Point mutants of a minibinder against MobC

The target is the bacterial plasmid mobilization relaxosome protein MobC.

Target sequence: MARPKGENTLRKHFKLTEETAKLLAECSKAENMNESEYIRYLLLNQSEHPRSKKLELEVMRLRNEINKIGLNINQLVKNNNSHIYSEDDKIELRIQMDMIKNLLERFSYSFGIL

Starting binder sequence: DDDDSPADAGLPPEERARRRRARRRHRRHIRRLMRQILGFLARVRRLLQRLKNGEDVEDVKRQLKKAAAAGEVIAALVQ

Structure prediction before any mutation:
């Protein structure tokens, strides 16, 4: 069961050295995962078949990329931070972003079923 | 190995082999689709970055239309 915001999981607290905390942040960012997802990936990687782990990682990466793009689209549509675009350009770009957002939702649904 | 399934236990060897090949083909197909989607996402991400940077809006609009059309083709393949 995927958790969009960390619901339906157990919360744990750790103390990490400054060096280890920095590595966790850097490594998870390099894999396009939040830190909790990265820890889960590492733990699953210890106990699972290499092929199964590779596909699972690719699915997690795909979901994270889709979510990041969706957030970027929402910010561009919501904040109107395009001071350099005409009103006609903003309307056209919004239409295109809505089409792409619809595609992202369909891709997310398809891989959520898998 | 990864192509084996407990559900195949008791089946004739030829049937087991057919099912193993089908599962391998399916996984290869899914991975191919994922690579196409990742390529689409990378293209969209670059276009959004160009918008944030205030780059050539007319070119970005054209490229977004092309990306959306390519994405629709990929979406049809995923169905």
């Amino acid at each position: 069961m995927a958790r969009p915001k960390g619901e339906n999981t157990l919360r744990k607290h750790f103390k990490l050295t400054e060096e280890t905390a920095k590595l966790l942040a850097e490594c998870s960012k390099a894999e396009n995962m939040n830190e909790s997802e990265y820890i889960r990936y590492l733990l699953l990687n210890q106990s699972e078949h290499p092929r199964s782990k590779k596909l699972e990682l690719e699915v997690m990466r795909l979901r994270n990329e889709i979510n990041k793009i969706g957030l970027n689209i929402n910010q561009l549509v919501k904040n109107n931070n395009s001071h350099i675009y005409s009103e006609d350009d903003k309307i056209e770009l919004r239409i295109q972003m809505d089409m792409i957002k619809n595609l992202l939702e369909r891709f997310s649904y398809s891989f959520g079923i898998l | 190995d990864d192509d084996d399934s407990p559900a195949d236990a008791g089946l004739p060897p030829e049937e087991r082999a057919r099912r193993r090949r089908a599962r391998r083909r399916h996984r290869r197909h899914i991975r191919r689709l994922m690579r196409q989607i990742l390529g689409f996402l990378a293209r969209v991400r670059r276009l959004l970055q160009r918008l944030k940077n205030g780059e050539d809006v007319e070119d970005v609009k054209r490229q977004l239309k092309k990306a959306a059309a390519a994405g629709e083709v990929i979406a049809a393949l995923v169905q």

All structures and binding effects described here are computed predictions, and none has been measured.

The first mutant carries A68→R, in the binder's second helix, where the alanine only grazes target Q96, M99, I100 and L103. It scores below the starting sequence, which remains the working design. The arginine forms a salt bridge with target E92 and lies against I95 and M99, while the contacts around target F107 and F111 rearrange. The long, charged side chain may unsettle packing farther along the interface.

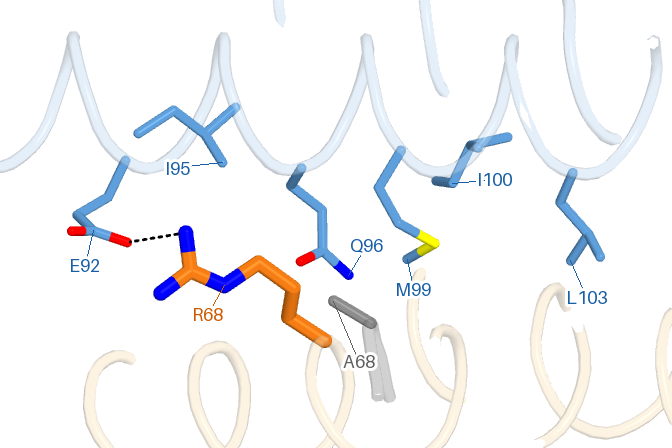
A68→R beside target E92, Q96 and M99, with the old side chain in gray, the new one in orange and target residues in blue. Here and below, any dashes link polar atoms that lie close in one sampled model; the text goes by what most predictions agree on, which may be fewer bonds.

A75→K replaces a second-helix alanine that rests against target F107. The mutant ranks far lower, and no reliable bound arrangement emerges. A lysine is probably too long and too charged to fit so close to the aromatic ring.

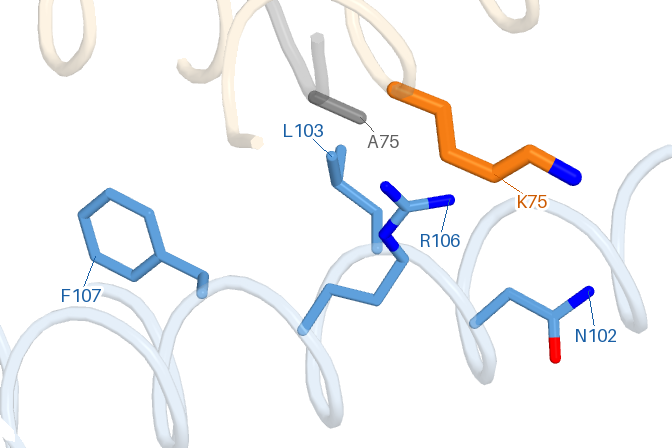
A75→K with target L103, R106 and F107.

In the same helix, E72→P changes a glutamate that lies on target L103 and pairs with R106. The mutation is predicted to be severely damaging, leaving the binder's placement uncertain. Proline removes the salt bridge and probably distorts the helix, and the two costs cannot be separated here.

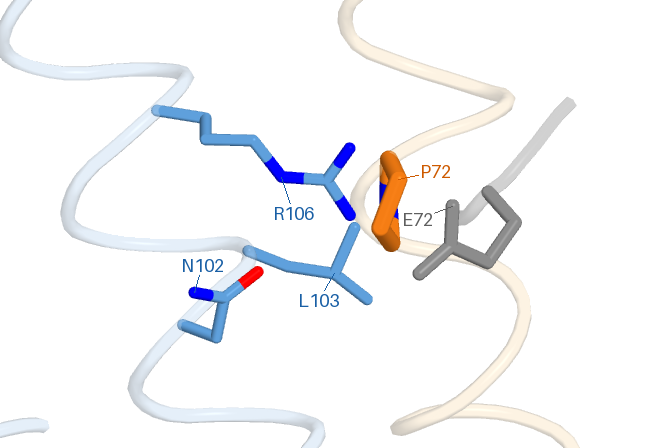
E72→P, laid onto the working design's pose, near target N102, L103 and R106.

I37→V trims one carbon from a first-helix residue that sits among target L62, F107 and F111. This mutant comes out ahead in the prediction and becomes the working design. Valine keeps all three partners, and binder L64 gains contact with target M97. The smaller hydrophobic side chain may let the helices settle more snugly against the target.

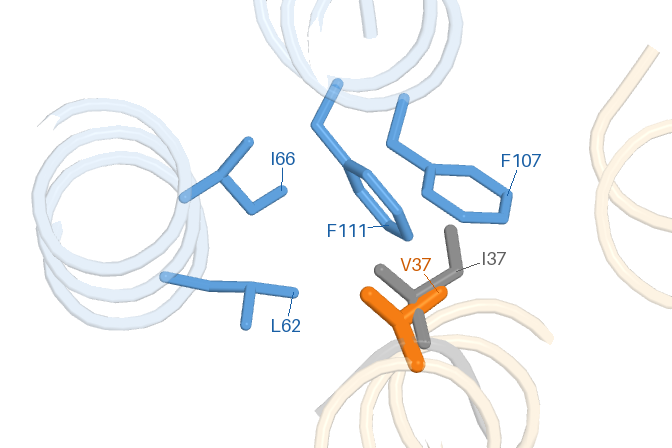
I37→V among target L62, I66, F107 and F111.

One turn along, L41→P alters a leucine that meets target E65, I66 and I69. It scores far below the working design, and the prediction yields no convincing complex. The likely cause is the loss of a central hydrophobic contact, together with a proline that interrupts the helix's backbone hydrogen bonds.

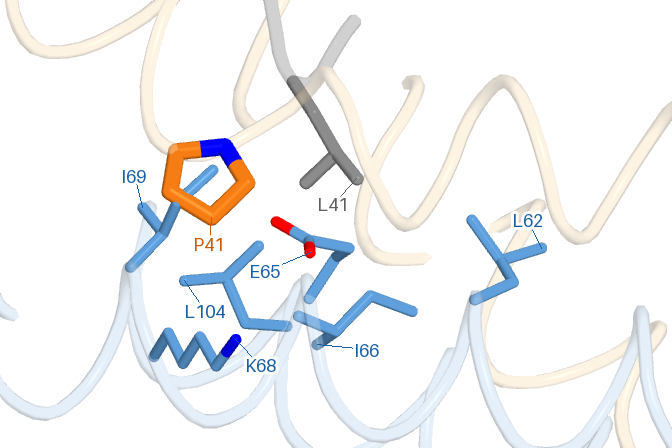
L41→P, superimposed on the working design's pose, opposite target E65, I66 and I69.

E58→K reverses the charge of a binder glutamate in the second helix that lies near the similarly negative target D89. The mutant ranks about level and is not kept. The lysine finds no lasting partner. Binder K61 gains packing against D89, but some contacts with target M97 and I100 disappear, which may offset any relief from repulsion.

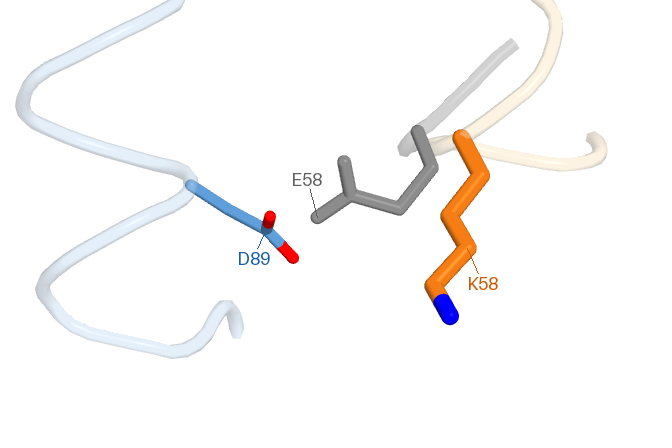
Binder E58→K near target D89.

R45→G removes the side chain of a first-helix arginine that, in the working design, only brushes target I69. The change is computed to be favorable and is carried forward with V37. Glycine is just as marginal against I69. Binder L38 gains contact with target E65, while binder F40 loses target I100 and binder K61 loses a backbone hydrogen bond to target Q96. Shedding a positive charge that began near target K68 may help, but the contacts offer no clear explanation.

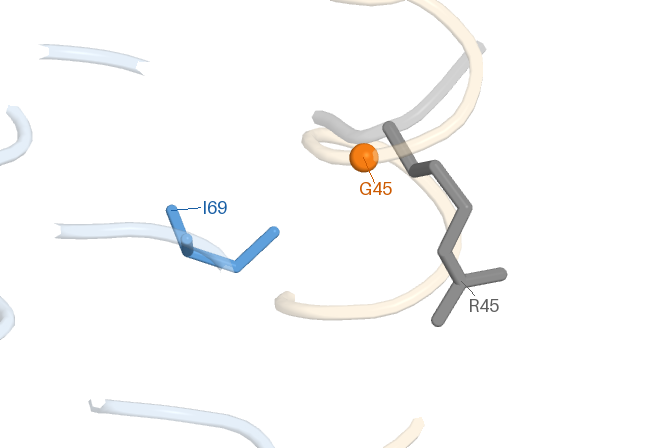
R45→G next to target I69.

K65→Y puts an aromatic ring in place of a second-helix lysine that lies against target Q96. The mutant falls far behind in the prediction. Tyrosine hardly reaches Q96, and binder A75 loses its contact with target F107. A loss so far from the mutation suggests that the ring shifts how the second helix sits.

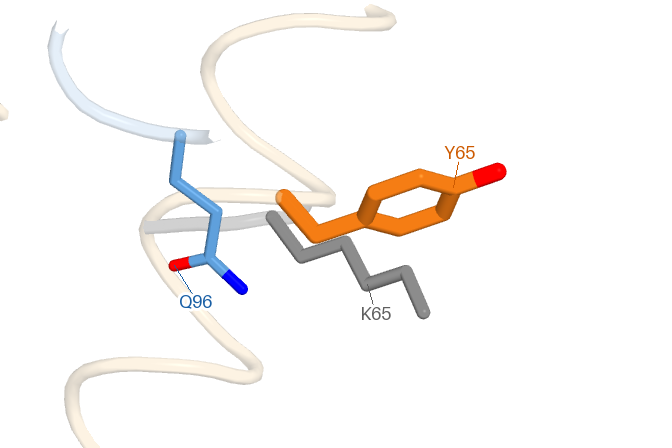
K65→Y next to target Q96.

H29→R changes a first-helix histidine with no consistent target partner. It scores about the same, so the histidine stays. The arginine also makes no lasting contact, which probably explains the indifference, although the backbone hydrogen bond from binder K61 to target Q96 returns.

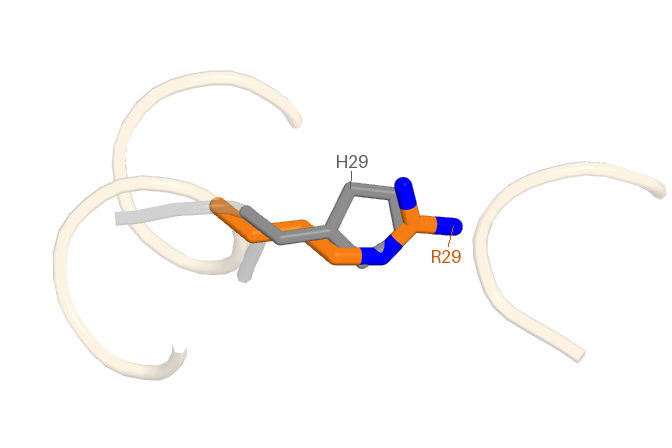
H29→R, with no target residue close enough to draw.

L33→W enlarges a first-helix leucine that just reaches target F111. The mutation is computed to be unfavorable. Tryptophan spreads over target F107, S110 and F111, and binder K61 regains its hydrogen bond, but binder V78 loses its hold on F111. The large ring appears to win its contacts by displacing a neighbor.

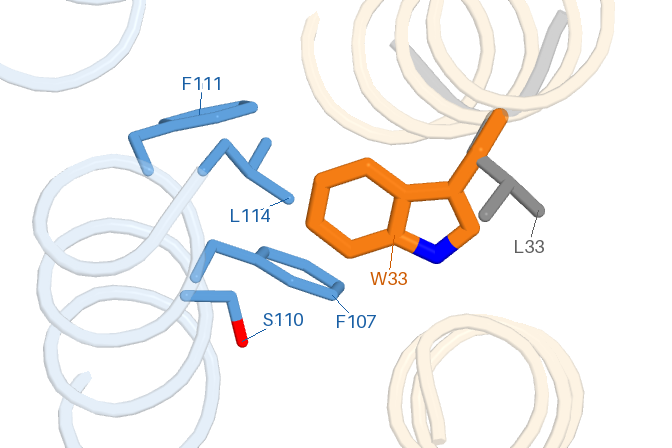
L33→W with target F107, S110, F111 and L114.

F40→L exchanges a first-helix phenylalanine, seated against target L103 and F107, for a smaller aliphatic residue. It ranks far lower, with no dependable binding geometry. Hydrophobic character alone seems insufficient here, and the ring's reach and flat face may be needed to fill this patch.

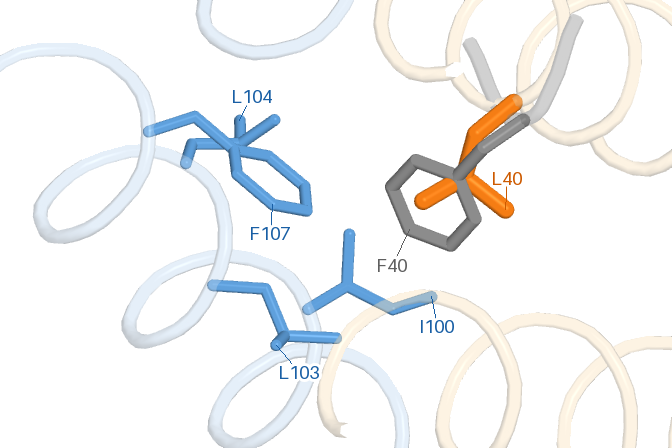
F40→L, placed on the working design's pose, with target I100, L103, L104 and F107.

Nearby, L38→F makes the opposite exchange at a leucine touching target L62 and E65. It is predicted to be tolerated, with no real gain, and is not adopted. Phenylalanine keeps both partners and adds target R61, and the binder's K61 hydrogen bond reappears. There seems to be room for a ring, though covering more of these charged side chains may be worth little.

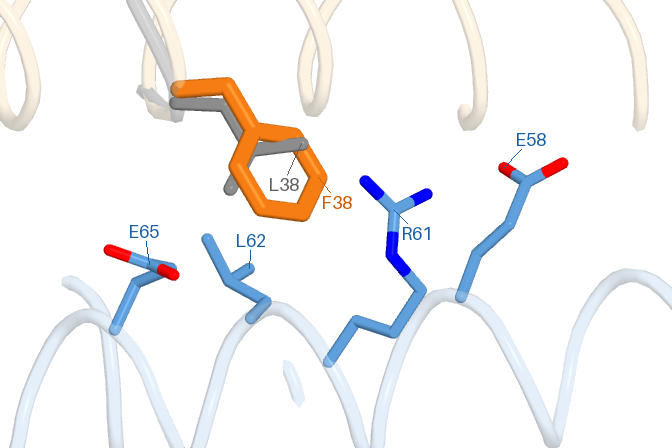
L38→F facing target E58, R61, L62 and E65.

P12→S lies in the binder's N-terminal loop, where the proline has no stable contact with the target. The ranking is essentially unchanged, as is the working design. Serine does not engage the target either, so this position probably contributes little to the interface.

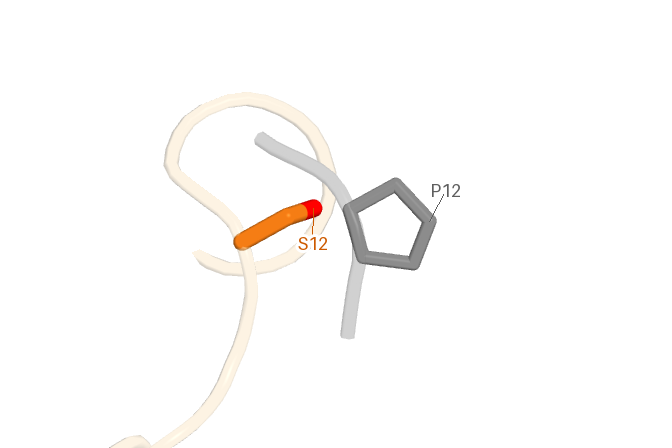
P12→S, with no target residue within drawing range.

K52→Q removes the charge from a lysine late in the first helix that skims target Q75, L76 and Y85. The mutant comes out about even and is set aside. Glutamine settles against L76, and binder K61 again bonds to target Q96. That bond recurs in several neutral mutants, so it is unlikely to decide much by itself.

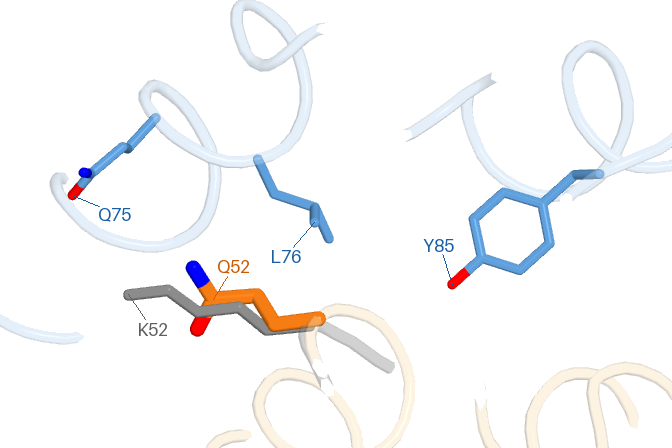
K52→Q near target Q75, L76 and Y85.

A68→I returns to the second-helix alanine that only lightly touches target Q96, M99, I100 and L103. It scores above the working design and joins V37 and G45. Isoleucine packs against Q96, M99 and I100, and the binder's K61 hydrogen bond is restored. Since arginine ranked lower here, albeit in the starting background, the benefit likely comes from filling a mostly nonpolar gap with a compact hydrophobic side chain.

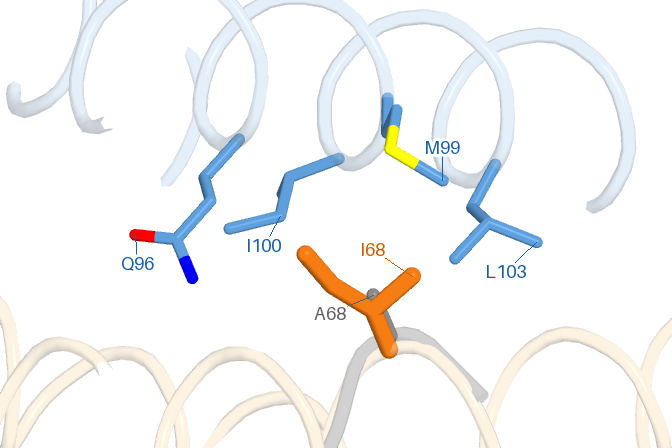
A68→I among target Q96, M99, I100 and L103.

A75→S adds a hydroxyl to the binder alanine that rests on target F107. It ranks alongside the working design, and alanine is retained. Serine preserves the F107 contact and makes a hydrogen bond to target R106. Taken with the lysine mutant, this suggests that small size matters more here than an added polar bond.

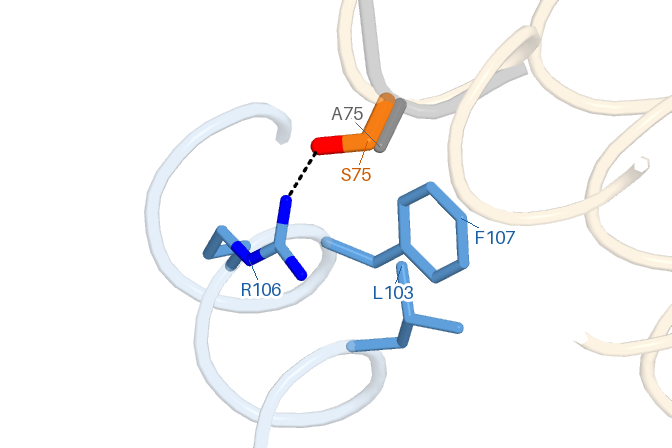
A75→S with target L103, R106 and F107.

G54→V adds a branched side chain in the loop between the binder's helices, where glycine makes slight contact with target I84. The mutation is computed to be strongly unfavorable. The binder takes up a different pose, in which valine has no persistent target contact. The turn may require backbone angles that glycine adopts easily and valine does not.

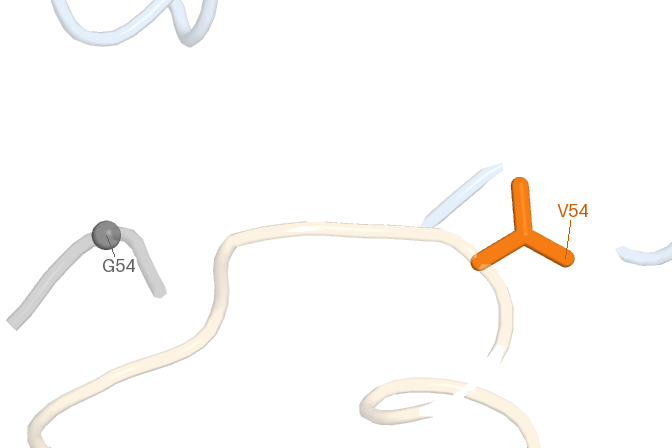
G54→V, with the old binder laid onto the new pose and no target residue near enough to show.

The best design overall carries I37→V, R45→G and A68→I. It ranks far higher than the start, and its interface is predicted with confidence.

Final binder sequence: DDDDSPADAGLPPEERARRRRARRRHRRHIRRLMRQVLGFLARVGRLLQRLKNGEDVEDVKRQLKKAIAAGEVIAALVQ

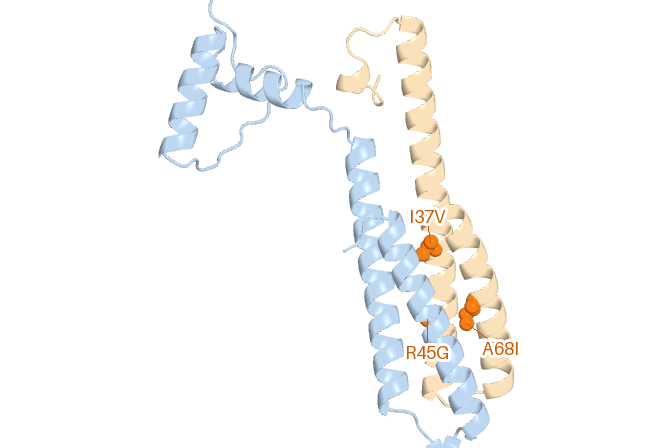
The whole final complex, with the target in pale blue, the binder in pale orange and the side chains that differ from the start as orange spheres.

Against MobC, the predictions favor two intact helices presenting a closely fitted hydrophobic face. On the first, binder M34, V37, L38 and L41 cover the target surface from L55 to I69, with M34 and V37 also reaching F111. Binder F40 meets target L103 and F107, and binder V44, L48 and L51 extend the strip to target I100, M97 and L93. Position 40 favors its aromatic ring over leucine, position 37 favors valine over isoleucine, and position 38 accepts leucine or phenylalanine. Glycine ranks above arginine at 45, for uncertain reasons.

On the second helix, the predictions favor a branched hydrophobic residue at 68, against target M99 and I100, and a small one at 75, against target F107. Modelled salt bridges border this core, joining binder D2 and D3 to target R51, binder R31 to target E58, binder K61 to target D89 and E92, and binder E72 to target R106. The changes they disfavor are proline at helical positions 41 and 72, long positive side chains at 68 and 75, bulky rings at 33 and 65, and valine in place of the turn's G54. Extra contacts alone do not ensure better predicted binding, particularly when they cost packing around target F107 and F111.